Nanobody substitutions against a Myxococcaceae PRC-barrel domain-containing protein

Target sequence: MFNPADIQKGMTTRDRDGENLGSILSVDAAGFLLEKGQFFPRDYRVSFSEVTDIDGDDVYLREDLASLPGVRPDVLAARGALPRPAPLRHDLTGALGASSGDWDG

Starting nanobody, numbered sequentially along the chain: QVQLVESGGGLVQVGGSLRLSCVVSGSYPSNPPMGWYRQAPGKRREMVADIRKSGKTNYAGSVKGRFTISRDNAKKTSYLQMNNVKPEDTGVYYCRLFSKDSYWGQGTQVTVSS

Predicted complex (target, then binder):
């Protein structure tokens, strides 16, 4: 229940459980880019299809942190989670709506 | 710079009620989500309840219907009303602020006696 046009630079993105994933650096037609923070090795792309809600200046994602592709291995290890390999675009037809959109590779 | 001060813990009889409070002090840019977690001896810390900026709430199944989280954004305070407490509610209760980094309170002991 949200309008993607309401997602703006400077808003906070959170995982399903409220973990702060970082601030939005830029927004384009398919999604947005998160500033590199403590959980990812570089700026992190999110597709609008990953978003479940907007609450004030907070944008919430469907997945919890441990289930997101590309989380730094040391972060997962500190949380008792095993690294998850990112799905390949060509191998997972339905996965194009998760993260790392089809326009970025 | 951000500090969370919990209060209201103590001894309570089975079936009784207790209200925990968490006052946030310091400078932070918005009303981030707040939560309450608990840890019983020998167990991992678990979510009890959390509350978003808008007032939307989530509860662990074991406390739903008995506990109520609320917030007063003007006072920078979160409340956990614990009703009809059970022995399994015994543990250290922690307040959490979901800012850029999570901030935690020192914990307050809740002990449910029969």
């Amino acid at each position: 229940m949200f309008n993607p046009a309401d997602i703006q630079k400077g808003m906070t993105t959170r995982d399903r459980d409220g973990e702060n994933l970082g601030s939005i650096l830029s927004v384009d037609a398919a999604g947005f880019l998160l500033e590199k923070g403590q959980f990812f090795p570089r700026d992190y792309r999110v597709s609008f299809s990953e978003v479940t809600d907007i609450d004030g200046d907070d944008v919430y994602l469907r997945e919890d942190l441990a289930s997101l592709p590309g989380v730094r291995p040391d972060v997962l290890a500190a949380r008792g989670a095993l690294p998850r390999p990112a799905p390949l675009r060509h191998d997972l037809t339905g996965a194009l709506g998760a993260s790392s959109g089809d326009w970025d590779g | 710079q951000v500090q969370l001060v919990e209060s209201g813990g103590g001894l309570v009889q089975v079936g009784g009620s207790l209200r925990l409070s968490c006052v946030v002090s310091g400078s932070y840019p918005s009303n981030p989500p707040m939560g309450w977690y608990r840890q019983a001896p020998g167990k991992r810390r678990e979510m009890v309840a959390d509350i978003r900026k808008s007032g939307k709430t989530n509860y662990a199944g074991s406390v739903k219907g008995r506990f109520t989280i609320s917030r007063d954004n003007a006072k920078k305070t979160s409340y956990l009303q614990m009703n009809n407490v059970k022995p399994e509610d015994t543990g250290v209760y922690y307040c959490r602020l979901f800012s850029k980094d999570s901030y935690w309170g020192q914990g307050t002991q809740v002990t449910v006696s029969s």

All structures and binding effects described here are computed rather than measured.

1. The first mutant combines P32→D in CDR1 with D101→T in CDR3, where the original residues only graze target R14 and Q38, respectively. It outperforms the starting design in silico and becomes the current lead. Both contacts stay marginal, while the nanobody repositions and brings its R96 near target R79. An aspartate plausibly suits the positive R14, but neither substitution can be credited separately.

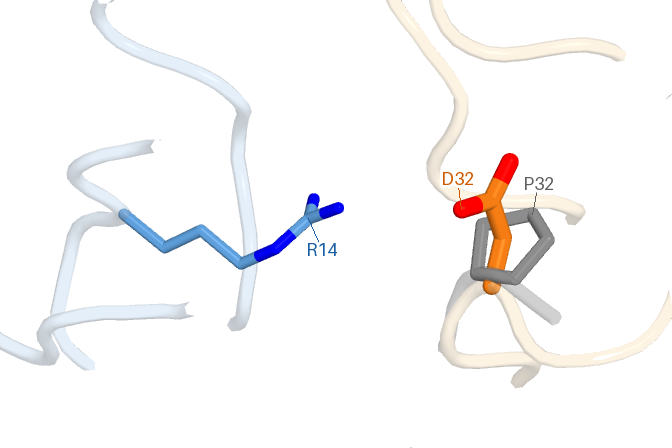
P32→D beside target R14, with the old binder overlaid on the new pose, the old side chain gray, the new one orange and target residues blue. Dashes in these pictures mark polar contacts in a single prediction; a bond that most other predictions lack is treated as absent in the text.

2. R96→I replaces a CDR3 arginine that forms a salt bridge with target E19 but also lies near target R79. The substitution is predicted to boost binding and is carried forward. I96 makes no persistent contact. In an adjusted pose, binder M47 and D50 meet target D17 and binder R52 pairs with target D55, although binder K53 and S54 lose bonds. Relief of repulsion from R79 may outweigh the lost salt bridge.

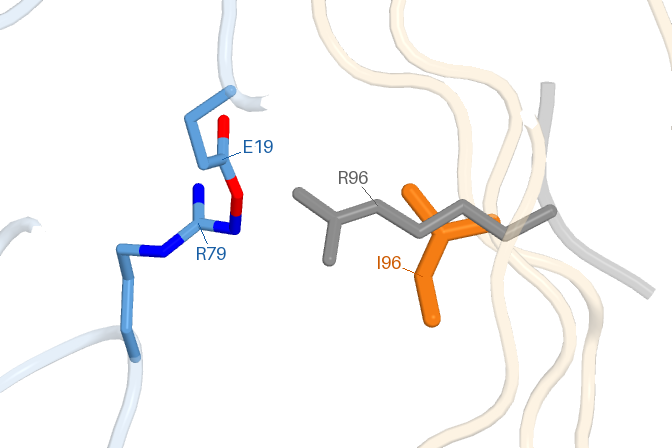
R96→I with target E19 and R79.

3. R52→V alters a CDR2 arginine that bridges target D53 and D55 and rests against target Y60. This mutant ranks far worse than the current lead, and its placement on the target is uncertain. A short, neutral valine cannot pair with either aspartate, which probably removes an anchor.

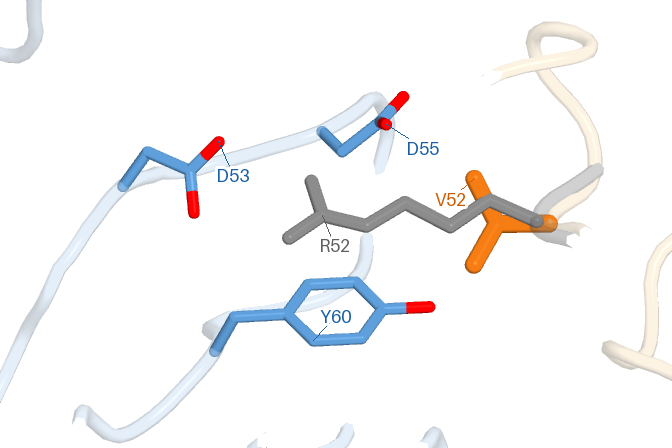
R52→V overlaid on the earlier pose, with target D53, D55 and Y60.

4. D50→Y in CDR2 accompanies S102→W in CDR3. Binder D50 lies against the like-charged target D17, and S102 hydrogen-bonds to target E19. By the score, the pair is greatly inferior, and no reliable complex emerges. Two large aromatic side chains may crowd these polar sites, though their effects cannot be separated.

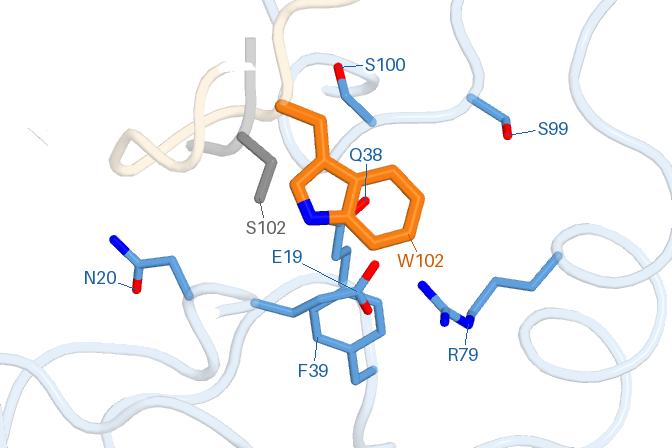
S102→W with target residues including E19, Q38, F39 and R79.

5. K53→R in CDR2 is paired with F98→M in CDR3. Binder K53 forms a salt bridge with target D58, while F98 makes a backbone hydrogen bond to target R14 and covers G18 and E19. The mutant underperforms heavily in silico. R53 retains the D58 bridge but approaches the positive R14, and M98 keeps the R14 bond and G18 contact. The nanobody moves, breaking salt bridges from its D32 to target R14 and its R52 to target D55, which may explain the decline.

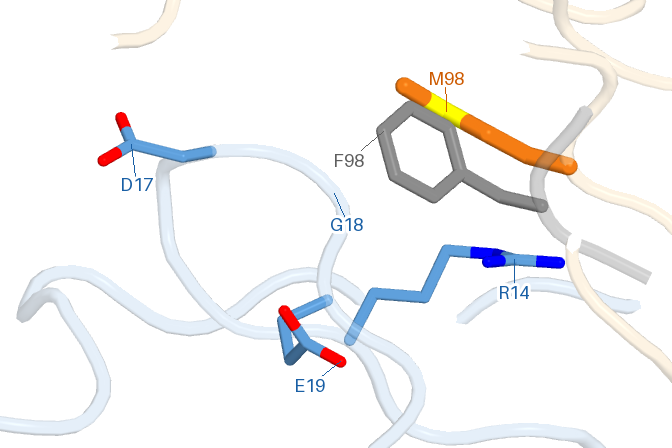
F98→M with target R14, D17, G18 and E19.

6. F98→M is next made alone, replacing the ring that lies over target G18 and E19. It ranks better and becomes the current lead. M98 preserves the backbone bond to target R14 and spreads across D17, G18 and E19, perhaps because a flexible chain follows this loop more closely. Backbone hydrogen bonds also appear between binder R45 and target G80, and between binder S102 and target Q38. The comparison implicates K53→R in the previous decline.

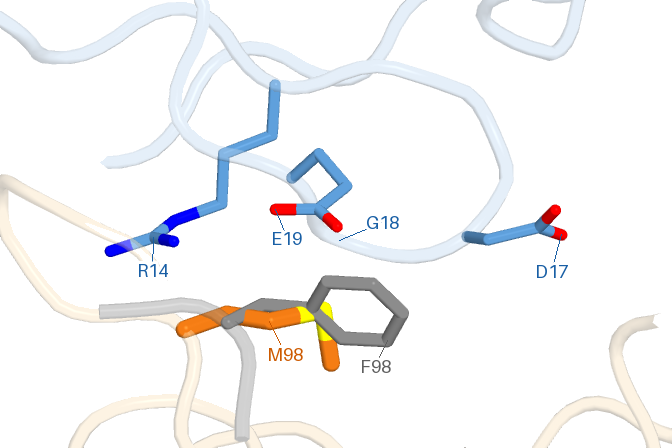
F98→M alone, with target R14, D17, G18 and E19.

7. P33→I and I96→N replace a CDR1 proline resting against target R14 and a CDR3 isoleucine that just brushes target E19 and R79. Together they are predicted to diminish binding sharply. The model cannot place this mutant with confidence. Loss of the proline's fit against R14 is one possibility, but the asparagine could also contribute.

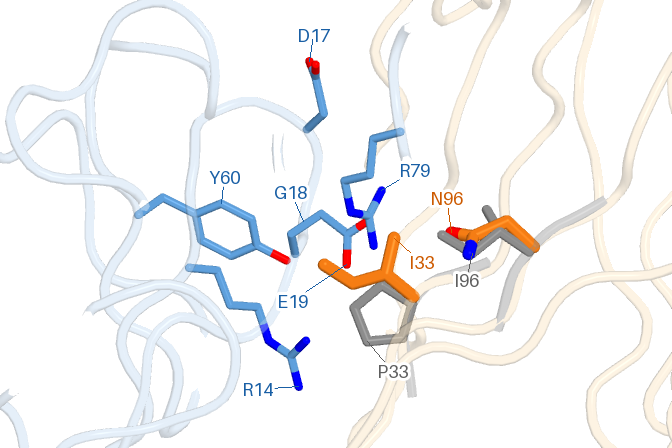
P33→I and I96→N overlaid on the earlier pose, with target residues including R14, E19 and R79.

8. P33→A is combined with S102→K. Binder P33 contacts target R14, and S102 hydrogen-bonds to target E19, R79 and Q38. The result ranks far worse. In a displaced pose, A33 only skims target Y60, while K102 lies against target E19 and bonds to the D17 backbone. Binder D32 loses its bridge to R14 and binder R45 its bond to G80, so disruption around both loops is a likely cause.

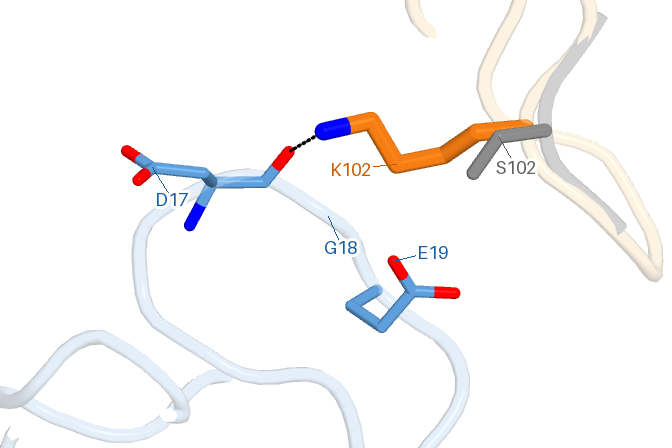
S102→K with target D17, G18 and E19, the old binder overlaid on the new pose.

9. K53→S and I96→V shorten two side chains: a lysine now near the like-charged target R14, and an isoleucine at the edge of target E19 and R79. This mutant is inferior by the score. Neither new residue holds a lasting contact, and as the binder resettles, its P33 meets target G18 and its S102 loses target Q38. These changes do not clearly explain the result or identify the responsible substitution.

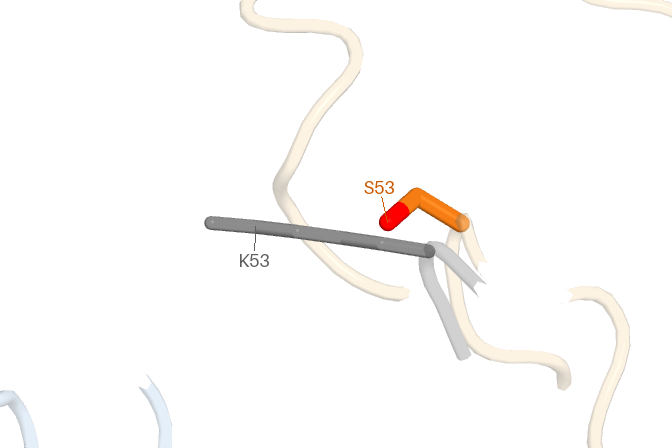
K53→S with the old binder overlaid on the new pose and no target residue near enough to draw.

10. R52→L puts a hydrophobic side chain in place of the arginine that engages target D53, D55 and Y60. Predicted binding is greatly diminished. The nanobody adopts a different pose, with L52 touching D55 and Y60 but forming no salt bridges. Together with the valine mutant, this suggests that nonpolar contact cannot replace the positive charge.

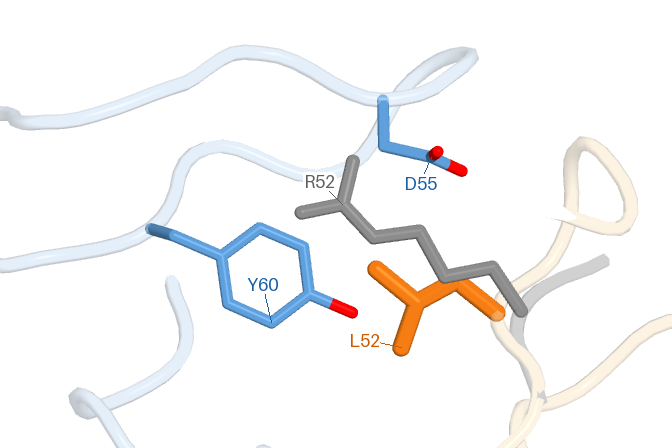
R52→L with target D55 and Y60, the old binder overlaid on the new pose.

11. D32→E and K53→R both preserve charge near target R14, which forms a salt bridge with binder D32 and lies close to binder K53. In silico, the mutant underperforms by a wide margin. E32 keeps the bridge, and R53 adds one to target D58 while remaining near R14. However, binder R45, R52 and S102 lose their links to target G80, D55 and Q38, respectively. Both R53 mutants lose the R52–D55 bridge, which casts suspicion on the arginine, although E32 may contribute here.

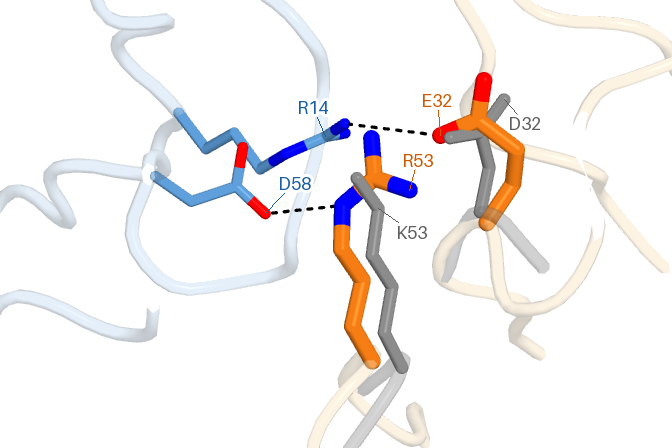
K53→R and D32→E with target R14 and D58, the old binder overlaid on the new pose.

12. P33→A, now alone, removes the proline ring that sits against target R14. It ranks far worse than the current lead. A33 makes only a faint contact with target Y60. The binder slides, gaining backbone bonds to target D55 but losing the links from its D32 to R14 and its R45 to G80. Proline probably both supports R14 and holds CDR1 in a shape that presents D32 to it.

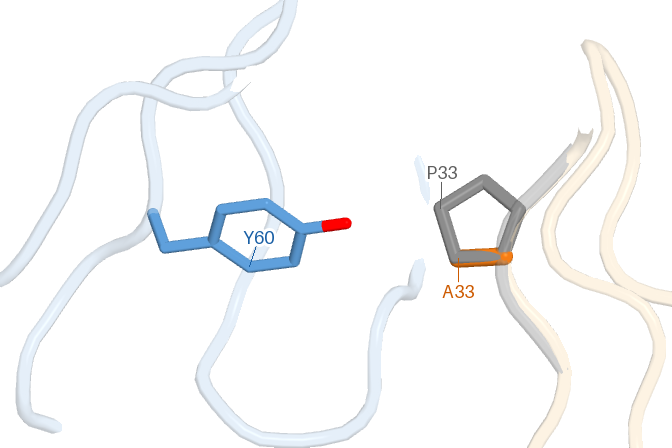
P33→A with target Y60, the old binder overlaid on the new pose.

13. D50→E lengthens the acidic CDR2 side chain lying against target D17. The substitution is predicted to diminish binding. E50 still touches D17 and adds a hydrogen bond to target Y60, while binder N58 bonds to the backbone of target R16. These apparently favorable contacts do not explain the decline.

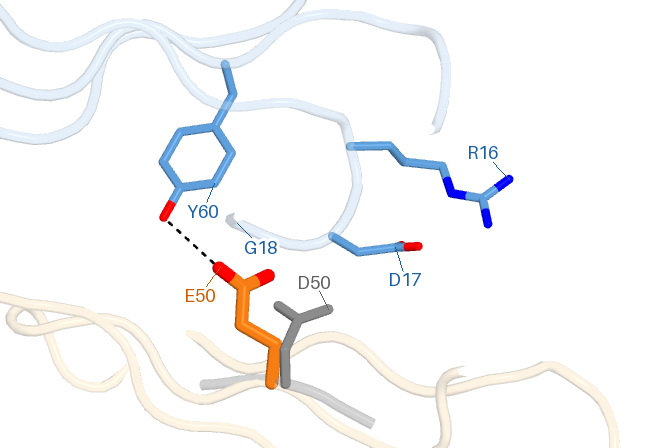
D50→E with target R16, D17, G18 and Y60.

14. P33→H and R52→L change the proline adjoining target R14 and the arginine bridging target D53 and D55. The combination is far inferior by the score and yields no dependable pose. R52→L already causes a large predicted loss alone, so little can be inferred about the histidine.

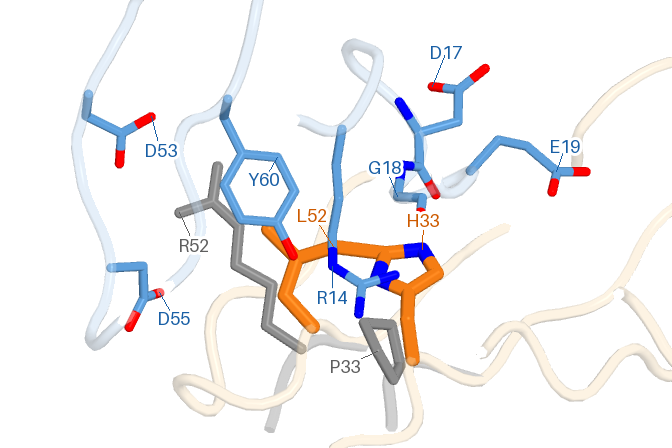
R52→L and P33→H overlaid on the earlier pose, with target residues including R14, D53, D55 and Y60.

15. S102→K alone replaces the serine that hydrogen-bonds to target E19, R79 and Q38. This mutant strongly underperforms in silico. K102 forms a salt bridge with E19 but sits near the positive R79, the serine's bonds disappear, and the binder moves, separating its R45 from target G80. A small, neutral hydroxyl seems better suited to a site flanked by opposite charges.

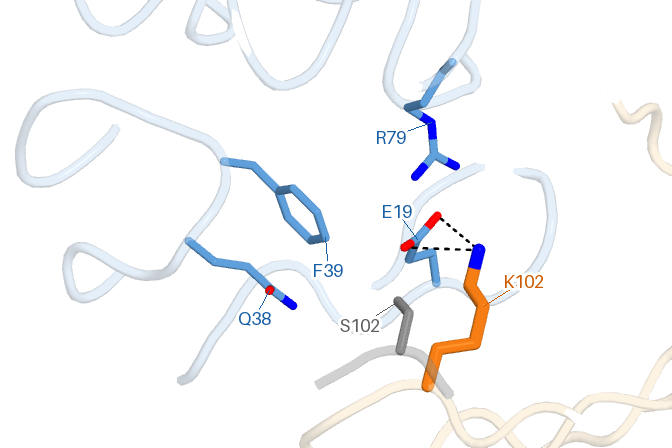
S102→K with target E19, Q38, F39 and R79.

16. D50→G and S99→G remove the side chains of a CDR2 aspartate beside target D17 and a CDR3 serine with a backbone hydrogen bond to target N20. The mutant ranks about level with the current lead, which is retained. G99 keeps the N20 bond, G50 has no stable contact, and binder R45 loses its bond to target G80. Neither side chain appears essential, although reduced repulsion from D17 could be masking a loss.

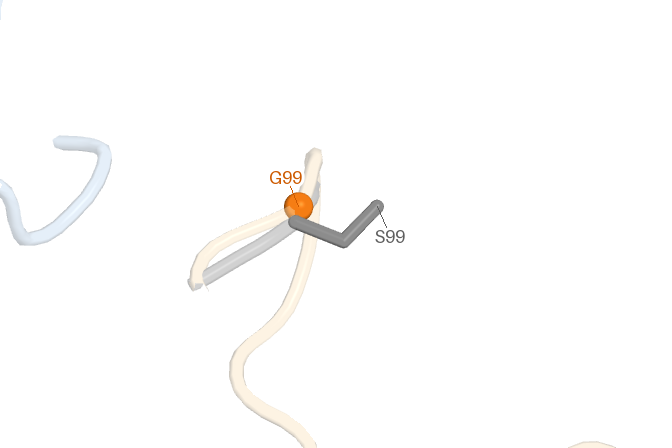
S99→G, with no target residue near enough to draw.

17. P33→Q and I96→Y introduce larger side chains where proline contacts target R14 and isoleucine lightly touches target E19 and R79. The pair ranks far worse, and its binding arrangement is unresolved. The result agrees with the other replacements of P33, leaving the tyrosine's own effect unknown.

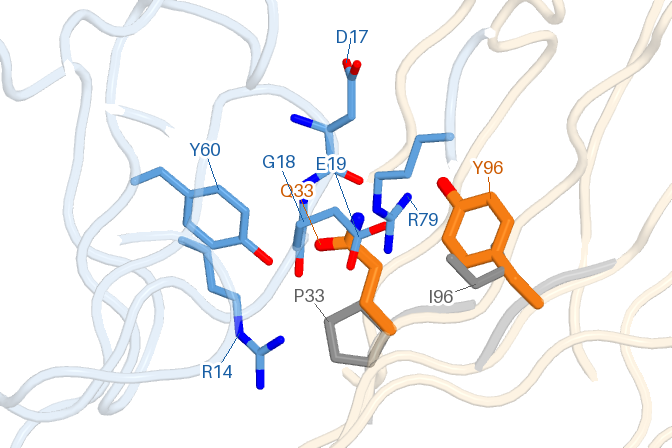
P33→Q and I96→Y overlaid on the earlier pose, with target residues including R14, E19 and R79.

The best design overall is mutant 6, which carries P32→D, R96→I, F98→M and D101→T. It ranks far better than the starting nanobody and has a confidently predicted interface.

Final sequence: QVQLVESGGGLVQVGGSLRLSCVVSGSYPSNDPMGWYRQAPGKRREMVADIRKSGKTNYAGSVKGRFTISRDNAKKTSYLQMNNVKPEDTGVYYCILMSKTSYWGQGTQVTVSS

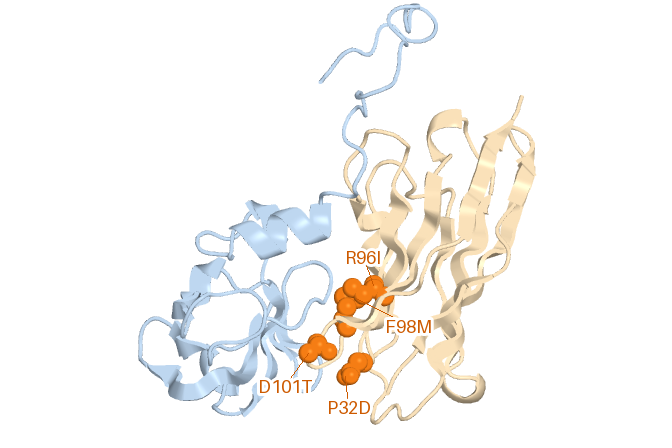
The final complex, with the target pale blue, the binder pale orange and side chains that differ from the start as orange spheres.

The predictions favor a binder that matches each charged patch on this target separately. Target D53 and D55 call for arginine at binder position 52, supported by binder K56 and S54. Target R14 is best met by proline at 33, next to an aspartate at 32 that forms a salt bridge. Flexible methionine at 98 suits the target's D17–E19 loop. Between target E19 and R79, the model prefers neutral residues: isoleucine over arginine at 96, and a small, hydrogen-bonding serine at 102. Binder S99 reaches target N20 through its backbone, and the framework adds contacts from R44 and R45 to target G80 and from M47 to target D17.

The predictions argue against replacing binder P33, putting a nonpolar residue at 52, placing positive charge near target R79, or lengthening D50 to glutamate. Arginine at 53 is also disfavored, although it appears only in paired substitutions. An added salt bridge or hydrogen bond does not by itself improve predicted binding, particularly when established contacts are displaced.